A site that mixes exposed nonpolar side chains with positive charges poses a double problem: a binder must cover the greasy surface while leaving the charges access to water or a partner. Here that site belongs to a tetracycline repressor TetR C-terminal domain-containing protein from Streptomyces, and the binder is a helical minibinder of 86 residues. All structures and binding effects are computed, not measured.

Target: MAVVGNGHLGVARMVGTQFRTVTLEDAPWQERIRLLATDFRTLVHRHPKLMAYSFSHQADFIQPEDPFWVALTAILDAAEVPHSELPLITALVGAVITGVLTAELNGALHRWLSLKPPTAGEDGLTSPGLDENRVFRLTLDTIIMGLESRLAADGDGQGAGH

Starting binder: MDEILEELEEKVDELVSFISSIISKKNPNFSKEEKKKIKEEIKEKISKLLFKLLRYEAETGSNNPRIDRYIDILVDSLEKIEKVLS

Predicted complex (target, then binder):
Amino acid sequence: MAVVGNGHLGVARMVGTQFRTVTLEDAPWQERIRLLATDFRTLVHRHPKLMAYSFSHQADFIQPEDPFWVALTAILDAAEVPHSELPLITALVGAVITGVLTAELNGALHRWLSLKPPTAGEDGLTSPGLDENRVFRLTLDTIIMGLESRLAADGDGQGAGH
Amino acid sequence: MDEILEELEEKVDELVSFISSIISKKNPNFSKEEKKKIKEEIKEKISKLLFKLLRYEAETGSNNPRIDRYIDILVDSLEKIEKVLS
Repeated sequence: MAVVGNGHLGVARMVGTQFRTVTLEDAPWQERIRLLATDFRTLVHRHPKLMAYSFSHQADFIQPEDPFWVALTAILDAAEVPHSELPLITALVGAVITGVLTAELNGALHRWLSLKPPTAGEDGLTSPGLDENRVFRLTLDTIIMGLESRLAADGDGQGAGH
Repeated sequence: MDEILEELEEKVDELVSFISSIISKKNPNFSKEEKKKIKEEIKEKISKLLFKLLRYEAETGSNNPRIDRYIDILVDSLEKIEKVLS
């Protein structure tokens, strides 16, 4: 049931429906996560002020029927995340993605990238192309590698509840 | 299609004017419960207008700066209401 009278819940739902067409059911789950997250990022930057408000003003802005969460859940299910852990893993992946996007929207990520460690300053040129796009890609790489490692351990009968 | 957008813009302007009127009165006669009720009613009106603006944008496929501006104005109004009627 939609929450009546909660404006930021309704807005998050509307934004979510705009990217439901990007999931490729025949593609590997890793590629599907990248496509979903990238399309979500594009949508977030289309209305950055609205999305920043939504992320910060709704503890329960995520609804089970929101197309982003439906797609993410389906991808993780296809990756064979155990059903007992699917809500936890979905929440984790979603929190990491939205957290990085929040830092993009509020300028924190840009400021952090402008702060070079004193020892790195001696090299001066260690990362001239480092930018928010590269951080987002590395975030997805890290999530995917972590999930691959966890799922391999689950196949051995370890860590199924973690 | 521009006529629909102009009607939405007029409704946004009317709502923002109403919100500004409430804010300028400094809430001298409202109980905590009345503030909560008024806040939720205004947030619902803002949500409905945001929905219509976003749907218009999706249906027309446009990156219209006028839509962006009005969405931002409505978000500013949400932030003001949260602060003033808390």

The binder's second and third helices face target M14, R46, H47, K49, L50 and Y53. Each variant changes binder residues in the working design, meaning the best so far.

F51L+I71L+L78F alters both helices. F51 has no steady contact, I71 rests on target H47 and L50, and L78 on target Y53. Relative to the start, the changes make a poorer predicted binder. The pose shifts, L71 loses target L50, and binder E82 loses its hydrogen bond to target Y53. Even conservative swaps may disturb the fit.

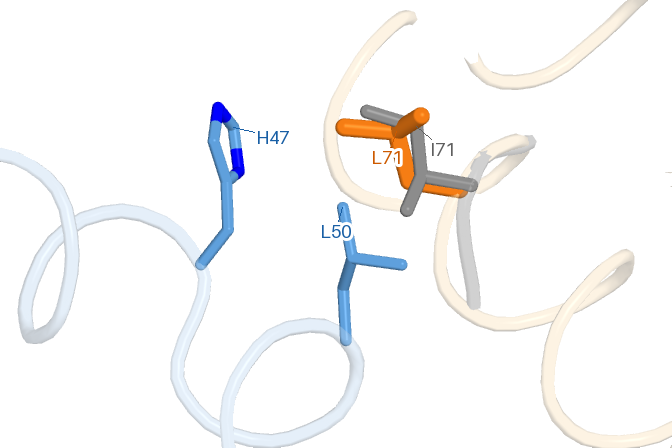
I71L beside target H47 and L50, with the old binder overlaid on the new pose (old side chain gray, new orange, target blue). Dashes in these pictures mark polar contacts in a single prediction; the text goes by what most predictions agree on, which may be fewer bonds.

L50P+D72E+E82R changes binder L50, which grazes target L50, along with D72 against target K49 and E82, hydrogen-bonded to target Y53. The model says binding likely diminishes greatly. No reliable pose emerges. Proline, lacking a backbone amide hydrogen, plausibly disrupts the second helix.

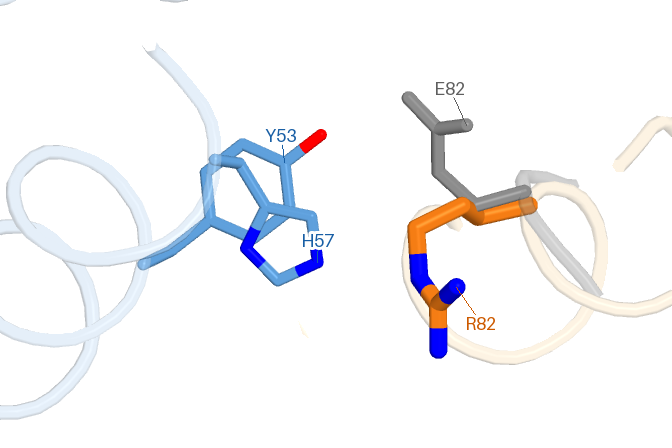
E82R near target Y53 and H57, overlaid on the earlier pose.

F51A+D68I+E82D replaces the unengaged F51, the D68 that forms a salt bridge with target R46, and the E82 that bonds to target Y53. After these changes, predicted affinity is higher, and this becomes the working design. A51 meets target M14, while I68 only brushes target R46 and H47. D82 hydrogen-bonds to target Y53 and H57, and binder K43 also bonds to that tyrosine. Smaller side chains may let the helices settle closer, though no single change can take credit.

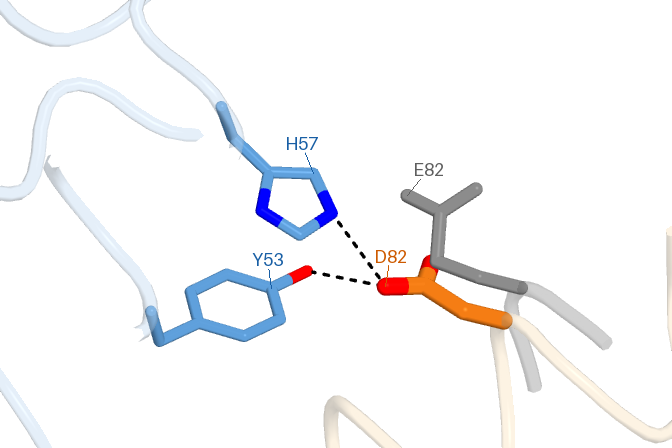
E82D with target Y53 and H57.

E57T+I68D changes E57, hydrogen-bonded to target H47, and I68, lightly touching target R46 and H47. Relative to the working design, the variant is a poorer binder in the model. D68 regains its salt bridge, but T57 loses the histidine bond, which may be the more valuable contact.

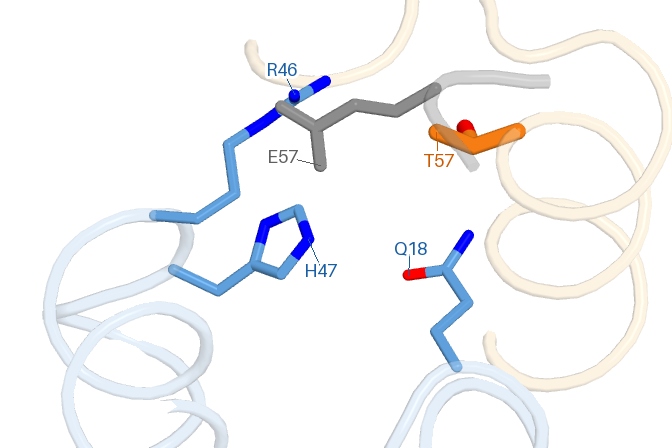
E57T with target Q18, R46 and H47.

S47W+I71G enlarges S47, which skims target H8, L9 and G10, and strips I71 from target L50. From what the model says, binding is likely little affected, so neither change is kept. W47 lies against target G7, H8, V11, L50 and Y53, while G71 loses contact. A gain and a loss may cancel.

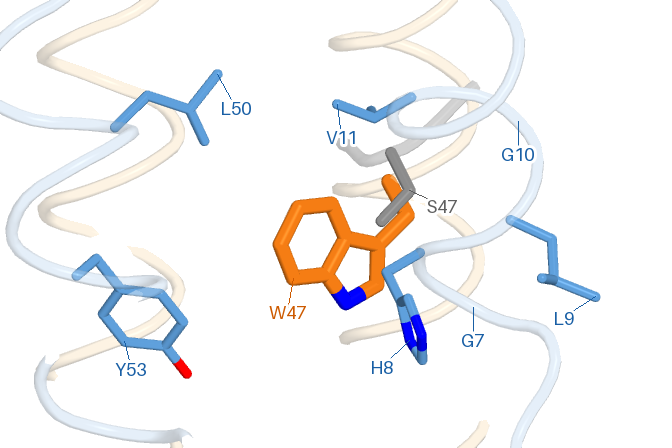
S47W among target G7, H8, V11, L50 and Y53.

A58E+L78M+D82E involves A58 against target Q18, L78 against target Y53, and D82, bonded to target Y53 and H57. Afterward, computed affinity is about the same, and the working design stands. E58 and M78 keep their partners. E82 bonds only to the tyrosine and binder K43 loses its bond, suggesting that parts of this polar network are dispensable.

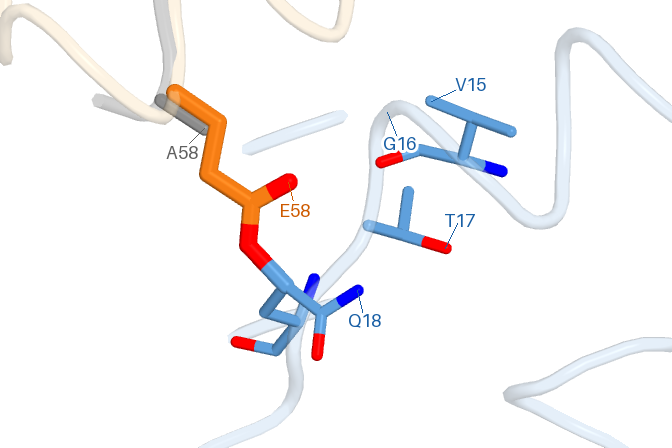
A58E beside target V15, G16, T17 and Q18.

K43I+V75A+L78I changes residues that all touch target Y53, with V75 also meeting target K49 and L50. Compared with the working design, this makes a poorer predicted binder. I78 retains the tyrosine, but I43 and A75 do not. Since losing the K43 bond is tolerated in the previous variant, reduced packing at position 75 is a plausible cause.

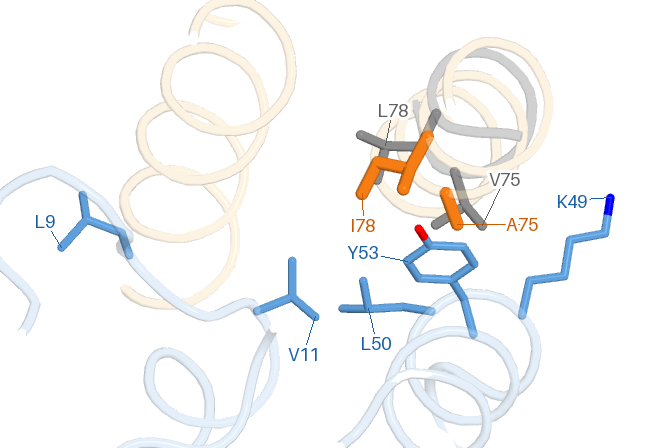
V75A+L78I with target K49, L50 and Y53.

K43R+E57D preserves the charges of residues hydrogen-bonded to target Y53 and H47, respectively. The model suggests little effect on binding, and the variant is set aside. Both bonds survive, and D57 adds a salt bridge to target R46. Either acid seems to suit this position.

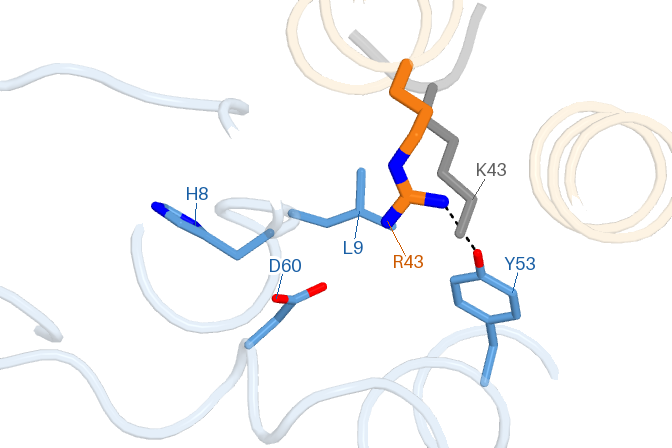
K43R with target H8, L9, Y53 and D60.

D76N+E79K neutralizes D76, salt-bridged to target K49, and reverses the charge of E79, which leans on target Y53. Expected affinity stays about the same, as does the working design's hold on its place. The bridge disappears, while K79 still leans on the ring. Exposed ion pairs often contribute little because water competes for both partners.

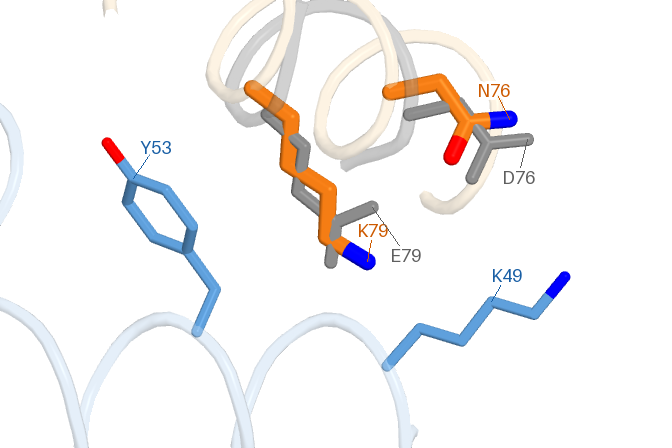
D76N+E79K with target K49 and Y53.

A51Y+E57M+D76F replaces residues contacting target M14, H47 and K49, respectively. Against the working design, the modelled binder is poorer. Y51 and F76 find no steady partner, and M57 touches the histidine without a hydrogen bond. Nonpolar contact may be an inadequate substitute for the acid.

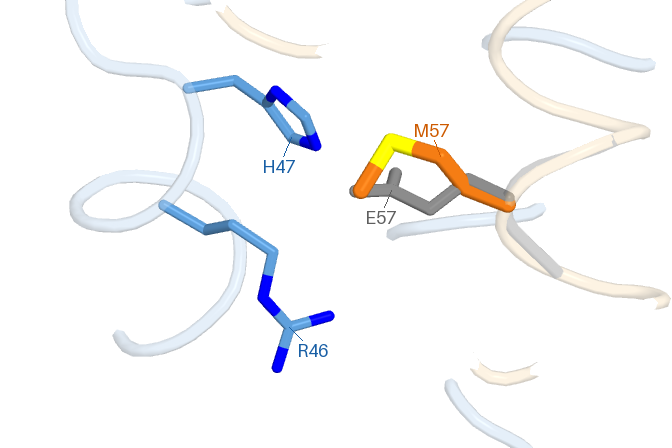
E57M near target R46 and H47, with the old binder overlaid on the new pose.

S47H+A51Y+L78W puts rings in place of S47, near target H8 through G10, A51 on target M14, and L78 on target Y53. By the model's account, binding likely changes little, and nothing is carried forward. In a shifted pose, binder H47 meets target I62, Y51 reaches target M14, V15 and the Q63 backbone, and W78 engages target Y53 and F61. Binder K43 and D82 lose their tyrosine bonds, so the shift may simply trade contacts.

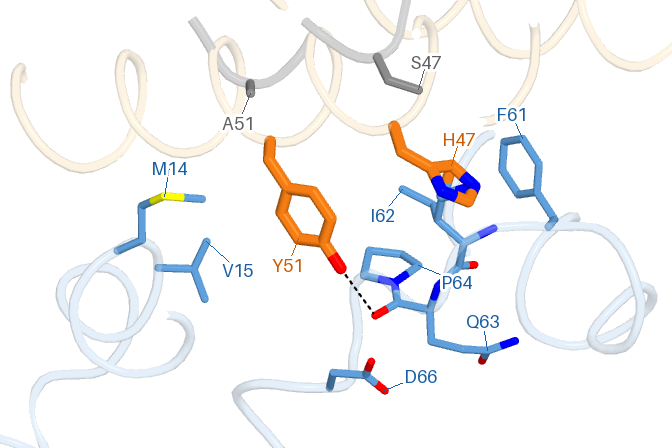
S47H+A51Y with target M14, V15, I62 and Q63.

S47T+E57H+I71N alters the serine skimming target H8 through G10, the acid bonded to target H47, and the isoleucine on target L50. After these changes, predicted affinity is far lower. The binder cannot be placed with confidence. Removing the acid while making a packing residue polar may be too costly.

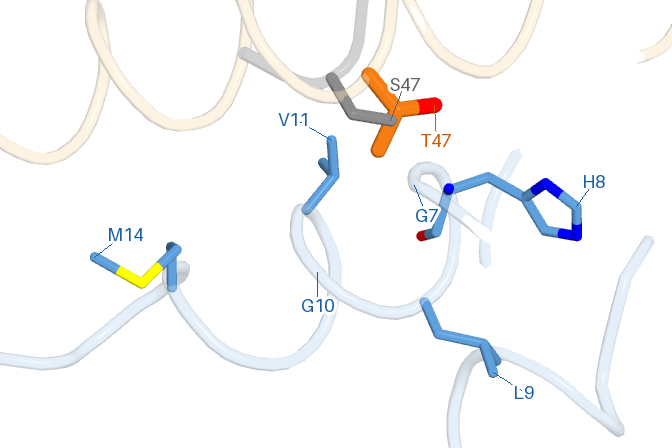
S47T near target H8, L9, G10 and M14.

E44M+A51S changes E44, just touching target H8, and A51, against target M14. The result is a roughly equivalent predicted binder and is not adopted. M44 grazes target N6 and S51 only brushes target M14, suggesting that neither position bears much load.

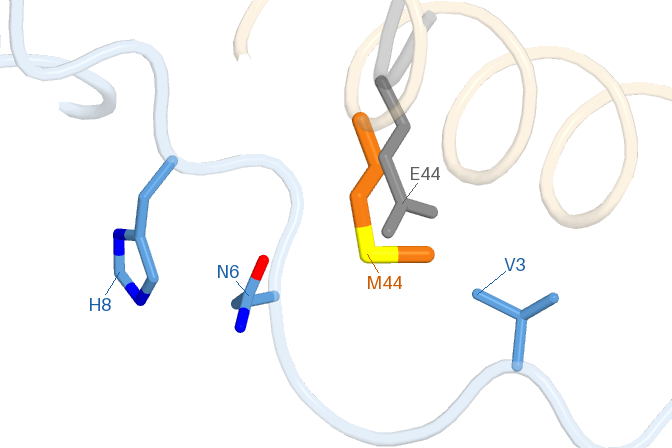
E44M with target V3, N6 and H8.

S62L+N63G changes the loop between the contacting helices, where S62 has no steady partner and N63 grazes target R46. The model says binding is likely enhanced, and both changes enter the working design. L62 now lies against that arginine, which G63 still grazes. Leucine probably covers the arginine's hydrocarbon stem, and glycine may help the loop turn, but their effects are not separated.

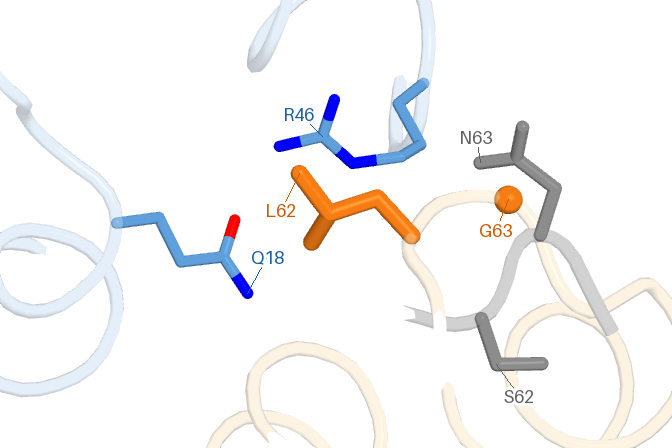
S62L+N63G with target Q18 and R46.

E57L+G63Q+L78W replaces E57, now paired with both target R46 and H47, G63 near that arginine, and L78 on target Y53. Computed affinity is then far lower. L57 makes only glancing contact, as does binder Q63. W78 engages target Y53 and F61, while binder D82 leaves the tyrosine. Because W78 is tolerated earlier, the missing acid is the stronger suspect.

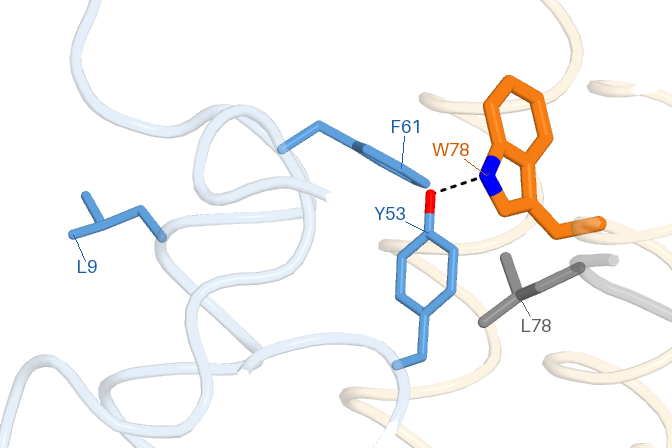
L78W with target L9, Y53 and F61.

E79N+D82R removes acids resting on target Y53, of which D82 also hydrogen-bonds to target Y53 and H57. Relative to the working design, which is retained, the predicted binder is about equivalent. Both new residues touch the tyrosine without those bonds, so covering the ring may matter more than charge.

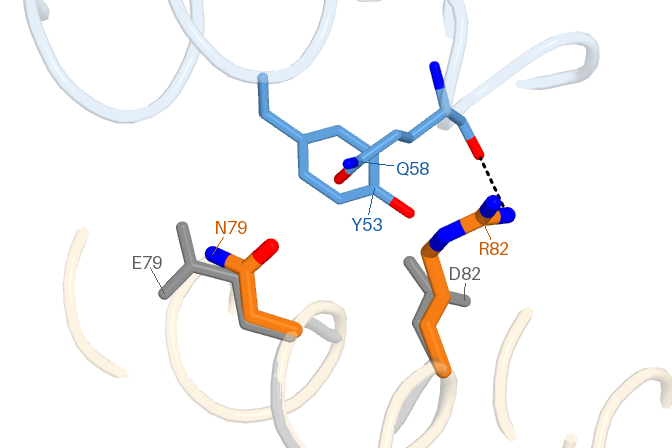
E79N+D82R near target Y53 and Q58, with the old binder overlaid on the new pose.

I71A+V75E changes I71, on target L50, and V75, nestled among target K49, L50 and Y53. According to the model, binding likely falls sharply. No dependable pose is found. Less packing and a charge pressed against nonpolar surface are the probable causes.

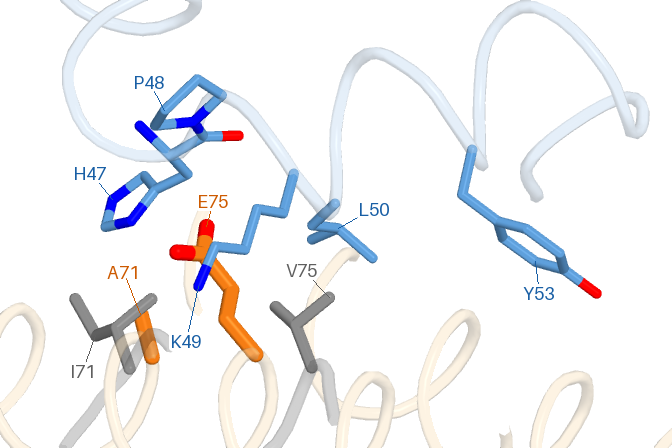
I71A+V75E with target H47, K49, L50 and Y53.

The best design overall carries F51A+S62L+N63G+D68I+E82D. It is predicted to bind far better than the start, with a confidently modelled interface.

Final binder: MDEILEELEEKVDELVSFISSIISKKNPNFSKEEKKKIKEEIKEKISKLLAKLLRYEAETGLGNPRIIRYIDILVDSLEKIDKVLS

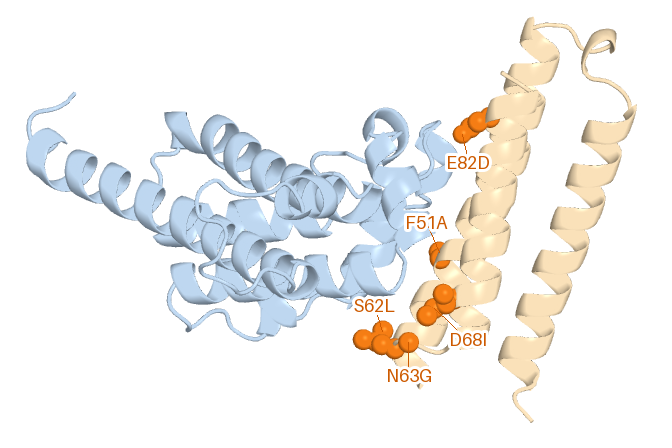
The final complex, with the target pale blue, the binder pale orange and side chains differing from the start as orange spheres.

The predictions favor a nonpolar center: binder L50, L54, I68, I71, V75 and L78 covering target M14, H47, L50 and Y53. Beside it, they favor glutamate or aspartate at binder position 57, facing target R46 and H47, and a loop with L62 and G63 against that arginine. A51, I68 and D82 are favored as a group. Binder positions 43, 76, 79 and 82 accept other polar side chains, and added salt bridges or large rings bring no reliable predicted gain. Although the changes come in combinations, the pattern argues against removing the acid at 57, shrinking or charging V75, giving up packing at 71 without replacement, or placing proline in the second helix.